User: The target is a DUF2963 domain-containing protein from Phytoplasma.

Target sequence: MKTIIKEFIDDYGIKVVQEFDKITGHIIKATYYKDDEKIIYYRSDKTIDCIIESVKNTSFTFQEVFYQADGKTIDYIESYERDIDKLIKETYYKSDGKTIDYIKEYDGEDSARILLKKTYYYDDGTIKKIINFWNQ

Starting nanobody: QVQLQESGGGLVQAGGSLRLSCAASGSIPEYYAMTWYRQAPGKQREWVATMRRSGRTKYASSVEGRFTLSRDNAKNTVYLQMNSLKPEDTAVYYCNLDGRDDDYWGQGTQVTVSS

Predicted structure:
Amino acid sequence: MKTIIKEFIDDYGIKVVQEFDKITGHIIKATYYKDDEKIIYYRSDKTIDCIIESVKNTSFTFQEVFYQADGKTIDYIESYERDIDKLIKETYYKSDGKTIDYIKEYDGEDSARILLKKTYYYDDGTIKKIINFWNQ
Amino acid sequence: QVQLQESGGGLVQAGGSLRLSCAASGSIPEYYAMTWYRQAPGKQREWVATMRRSGRTKYASSVEGRFTLSRDNAKNTVYLQMNSLKPEDTAVYYCNLDGRDDDYWGQGTQVTVSS
Repeated sequence: MKTIIKEFIDDYGIKVVQEFDKITGHIIKATYYKDDEKIIYYRSDKTIDCIIESVKNTSFTFQEVFYQADGKTIDYIESYERDIDKLIKETYYKSDGKTIDYIKEYDGEDSARILLKKTYYYDDGTIKKIINFWNQ
Repeated sequence: QVQLQESGGGLVQAGGSLRLSCAASGSIPEYYAMTWYRQAPGKQREWVATMRRSGRTKYASSVEGRFTLSRDNAKNTVYLQMNSLKPEDTAVYYCNLDGRDDDYWGQGTQVTVSS
């Protein structure tokens, strides 16, 4: 895929790098170089696919927010430790993007990643079911 | 209820390739992801790779660049193409469906990589 790169300083003094599809002219990706780096990925219909936050000057992602097809309603969030490749949890939302459906909790870095627990919730936020994986 | 059937395991020499399949059948629930885990005897279960319902994929660093997820939505099947296999990849590989109502697992398929 061929892309066009635009780089500029925005009105808040933040360096922004944008990538566009050369054929359609649609935005694919926008990177904001803030204290933590923020990357927005777009779908071909220009809706937001996900937003990734990484520790400045590193490759360590500490949060990824994924959006439903409308590009506005949260689907799920992945949360990592800031300074190591260690997934802590995934939070999955119901269709409203506000009510938690279930949470998965992890330990261990990278491939040593162990799913510890899944907690399912009712719409009112009370616990519906817990599945523990650490004891099989 | 949904049933997950893994296939494609076997014995292969180091440097070889295998393609695992996880076919979902029956009443397939709403789900967020399908994930491959593996477990060797006497070792903890390891995360290998995840495919989200959106098609997005992620891989453990030890397999990234060697393993590739794909899917055939018409067949309700997720594939794990495993290239450049190493003896360390020897394990039972399990398919997991991360359902909105419950967690579903296949029975596993053995992969053995000889040196």

All structures and binding effects here are model predictions, so experiments might show something different.

What happens with binder Asp98 to Gly?

Reply: Asp98, in CDR3, lies against target Tyr102 and Lys104, hydrogen-bonds to that tyrosine, and forms salt bridges with Lys104 and Lys118. The replacement is predicted to impair binding greatly. No reliable pose emerges, but losing the side chain probably removes packing and loosens the loop. The starting nanobody remains the reference on which replacements are made.

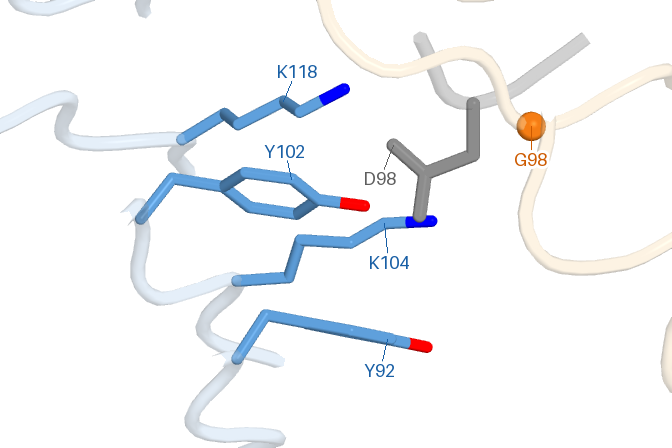
Binder Asp98 to Gly near target Tyr102, Lys104 and Lys118, with the old side chain gray, the new residue orange and target residues blue. Only one of the repeated predictions is pictured each time, with dashes for its possible hydrogen bonds; the text goes by what most predictions agree on, which may be fewer bonds.

User: What about binder Arg53 to Lys?

Reply: This CDR2 arginine has no stable contact with the target. Predicted binding is essentially unchanged, and the reference stays. Lysine keeps the charge and likewise finds no lasting partner.

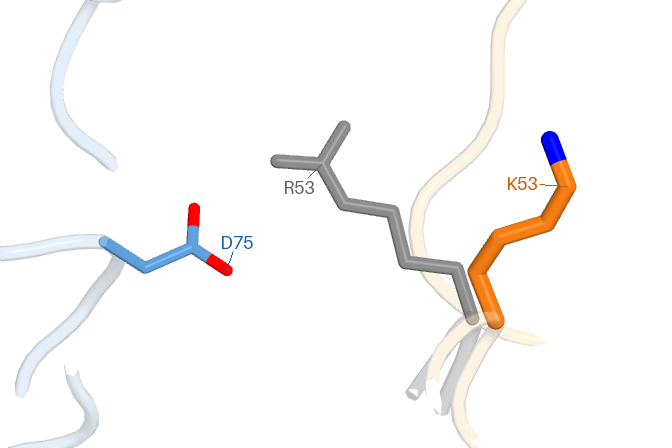
Binder Arg53 to Lys beside target Asp75.

User: And binder Arg56 to Tyr?

Reply: Arg56, in CDR2, forms a salt bridge with target Asp49 and rests against Phe66. The design is a poorer predicted binder and is dropped. Tyrosine still meets Phe66, so the lost charge pairing is a likely cause, though contacts elsewhere also rearrange.

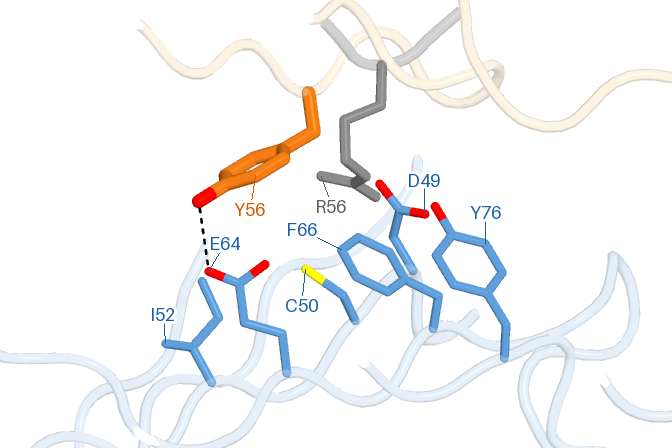
Binder Arg56 to Tyr among target Asp49, Phe66 and their neighbours.

User: What does binder Gly99 to Arg do?

Reply: The backbone of this CDR3 glycine hydrogen-bonds to target Tyr120. Arginine is predicted to diminish binding, so glycine stays. The bond disappears with no steady contact in its place, and binder Tyr32 and Arg52 lose polar contacts too. The loop may need glycine's flexibility to sit well.

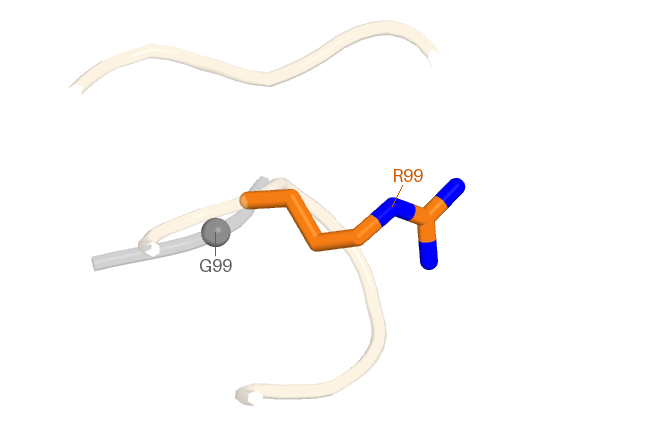
Binder Gly99 to Arg, with no target residue near enough to show.

User: How about binder Arg56 to Glu?

Reply: In the reference, Arg56 still touches target Asp49 and Phe66. This design is predicted to bind far worse and is discarded. Glutamate puts a negative charge beside Asp49, and repulsion would explain why it costs more than neutral tyrosine.

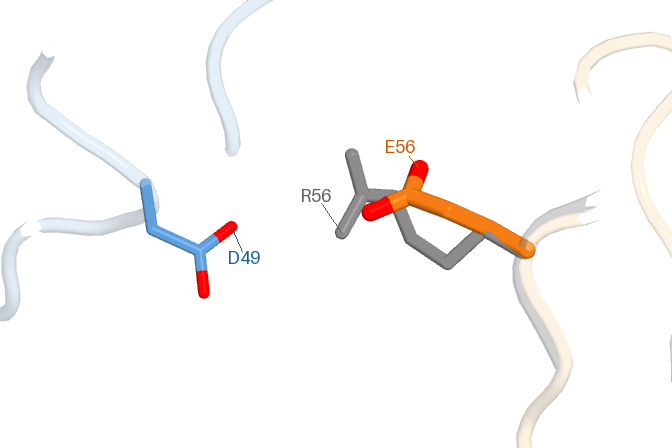
Binder Arg56 to Glu near target Asp49, with the old binder overlaid on the new pose.

User: What about binder Arg52 to Met?

Reply: Arg52, in CDR2, forms salt bridges with target Glu78 and Glu90, hydrogen-bonds to Tyr76 and Tyr92, and leans on Tyr76. Predicted binding holds about level, leaving the reference in place. Methionine lies against both tyrosines, so nonpolar packing may offset the lost polar bonds.

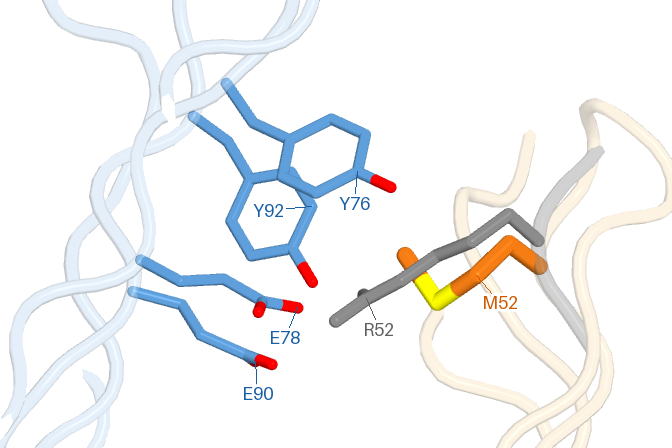
Binder Arg52 to Met with target Tyr76, Glu78, Glu90 and Tyr92.

User: And binder Asp102 to Tyr?

Reply: This CDR3 aspartate pairs with target Lys129. The replacement makes little difference to predicted binding and is not kept. The new residue's backbone bonds to target Tyr120 while binder Gly99 loses its bond there, and framework contacts shift. These changes may cancel out.

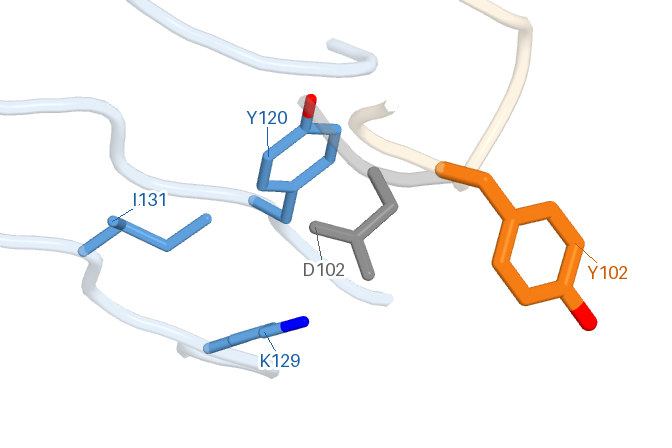
Binder Asp102 to Tyr near target Tyr120, Lys129 and Ile131.

User: What comes of binder Asp103 to Glu?

Reply: Asp103, in CDR3, pairs with target Lys118 and touches Phe133. The design is predicted to bind about as well as the reference, which stands. The longer glutamate keeps both partners and also reaches target Lys104, but its extra flexibility may offset that salt bridge.

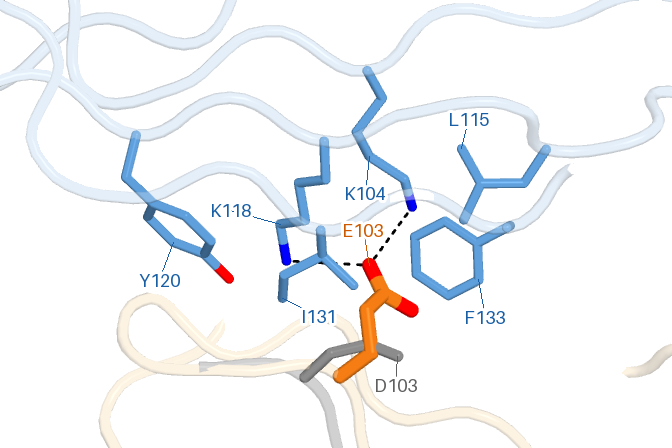
Binder Asp103 to Glu with target Lys104, Lys118, Phe133 and nearby residues.

User: How about binder Tyr31 to Lys?

Reply: Tyr31, in CDR1, makes no lasting target contact. The replacement is predicted to improve binding, and this design becomes the reference. Lysine has no steady partner either, but the pose shifts. Binder Arg52 gains a salt bridge with target Glu64 and packing against Phe66 and Glu78, while binder Tyr32 loses contacts with target Tyr92, Tyr93 and Asp101. The benefit seems indirect, and the contacts do not explain how lysine brings it about.

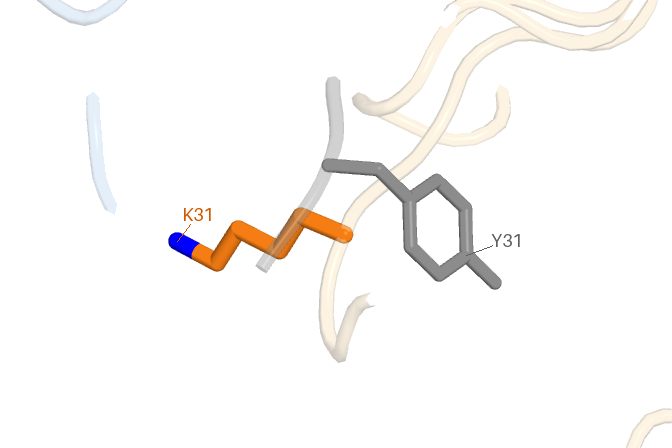
Binder Tyr31 to Lys, with no target residue close enough to draw.

User: What about binder Arg52 to Ile?

Reply: Arg52 now pairs with target Glu64 and Glu78 and rests against Phe66, Tyr76 and Glu78. Predicted binding barely moves, so arginine stays. Isoleucine keeps the aromatic contacts while binder Lys58 takes over both glutamates, which plausibly compensates.

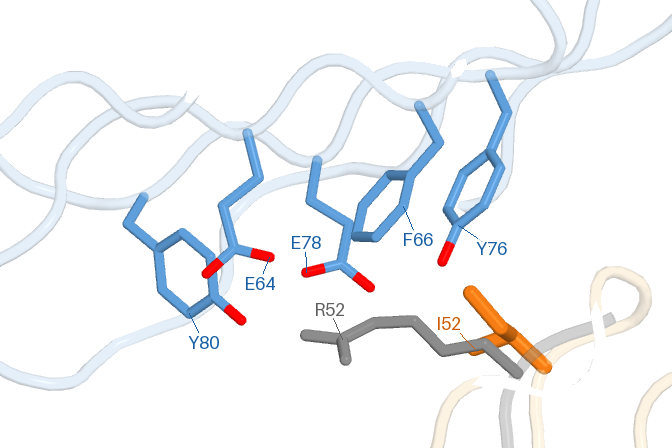
Binder Arg52 to Ile among target Glu64, Phe66, Tyr76 and Glu78.

User: And binder Lys58 to Asp?

Reply: Lys58, in CDR2, hydrogen-bonds to target Tyr80, pairs with Asp85 and lies against the similarly charged Arg113. Aspartate is predicted to impair binding and is not adopted. It sits near target Glu78 in a shifted pose, and binder Arg52 loses its bridge to target Glu64. This acidic patch probably repels the added negative charge.

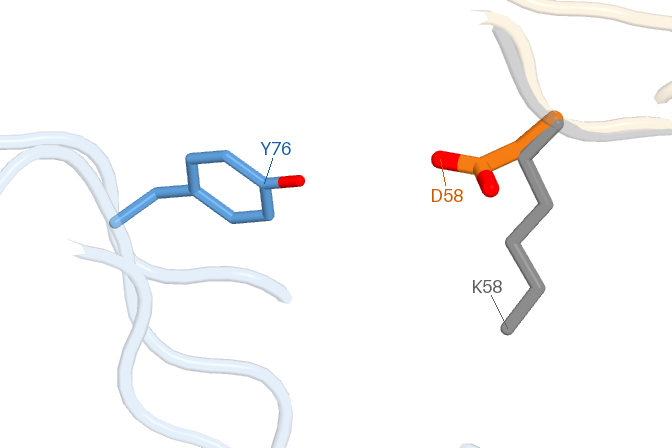
Binder Lys58 to Asp with target Tyr76, the old binder superimposed on the new pose.

User: What does binder Ser54 to Asn do?

Reply: Ser54, in CDR2, touches and hydrogen-bonds to target Tyr76. The design is a better predicted binder and becomes the reference, retaining Lys31. Asparagine instead hydrogen-bonds to target Asp49 and sits against it and Phe66. Its longer amide may suit this spot, even though binder Arg52 and Arg56 each give up some aromatic packing.

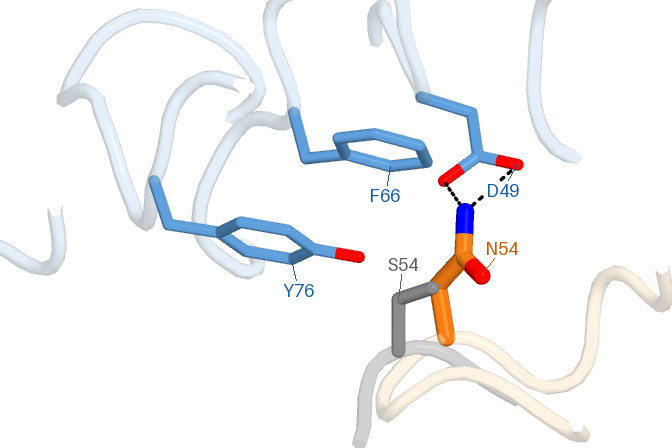
Binder Ser54 to Asn with target Asp49, Phe66 and Tyr76.

User: How about binder Asp102 to His?

Reply: In the current reference, its backbone hydrogen-bonds to target Tyr120. Predicted binding is much the same, and aspartate remains. Histidine only grazes target Lys118 and Tyr120. Together with the tyrosine design, this suggests the side chain matters little here.

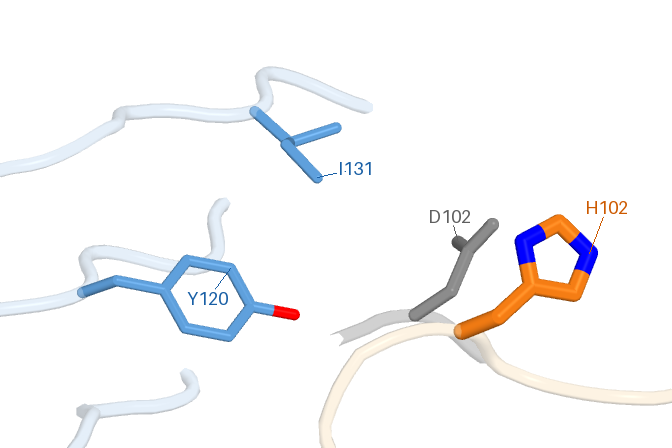
Binder Asp102 to His near target Tyr120 and Ile131.

User: And binder Asp101 to Glu?

Reply: This CDR3 residue also bonds to target Tyr120 through its backbone. The replacement is predicted to be roughly neutral, so the reference holds. Glutamate keeps that bond, which presumably depends little on side-chain length.

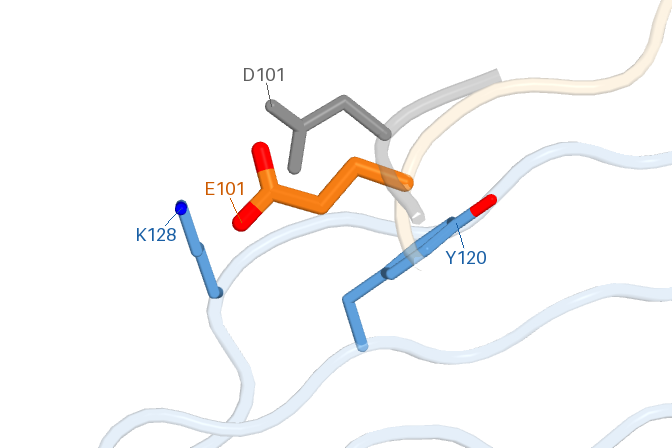
Binder Asp101 to Glu beside target Tyr120 and Lys128.

User: What happens with binder Asp98 to Met?

Reply: Asp98 still contacts target Tyr102 and forms salt bridges with Lys104 and Lys118. Methionine is predicted to boost binding, making this the reference. It nestles against target Lys104 and Leu115, while binder Arg100 gains a backbone bond to target Lys118 and packing against Tyr120. A few contacts elsewhere are lost. Given the glycine result, filling this space seems to matter more than supplying a charge.

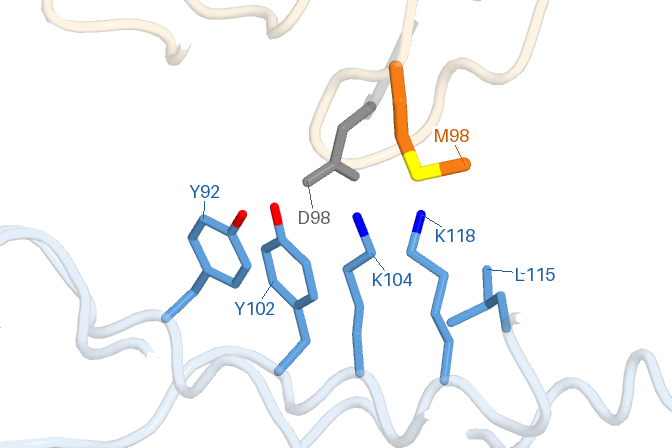
Binder Asp98 to Met among target Tyr102, Lys104, Leu115 and Lys118.

User: Which design is best overall, and what does this target want?

Reply: The design combining Tyr31 to Lys, Ser54 to Asn and Asp98 to Met is predicted to bind far better than the start, with a confidently modelled interface.

Final sequence: QVQLQESGGGLVQAGGSLRLSCAASGSIPEKYAMTWYRQAPGKQREWVATMRRNGRTKYASSVEGRFTLSRDNAKNTVYLQMNSLKPEDTAVYYCNLMGRDDDYWGQGTQVTVSS

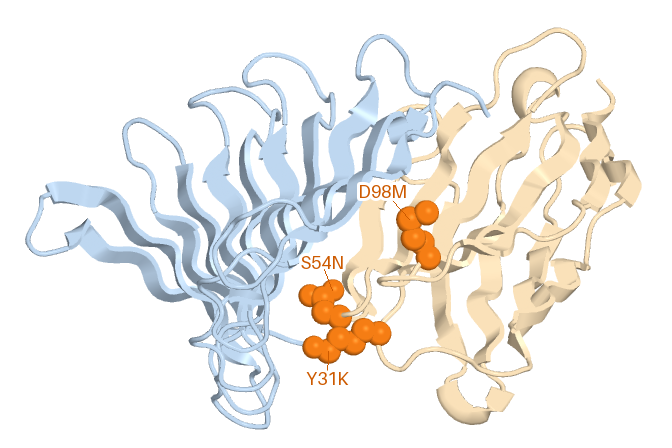
The final complex, with the target pale blue, the binder pale orange and the changed side chains as orange spheres.

The predictions favor a CDR2 that complements the target's acidic and aromatic strands. Binder Arg52 pairs with target Glu64 and Glu78, although methionine or isoleucine serves about equally in the designs tried. An amide at binder position 54 reaches target Asp49 and Phe66. Positive side chains are favored at binder positions 56 and 58, which end up against target Tyr41 and Cys50, and Tyr80, respectively.

In CDR3, the predictions favor a long nonpolar side chain at 98 and glycine at 99, while 101 to 103 tolerate the replacements tried. Binder Arg100 engages target Asp101, Tyr102 and Tyr120, and framework Trp47 meets target Ser111 and Arg113, though neither is varied. Lysine at binder position 31 appears to help indirectly. The things to avoid in the binder are acidic residues at 56 or 58, tyrosine at 56, glycine at 98 and arginine at 99.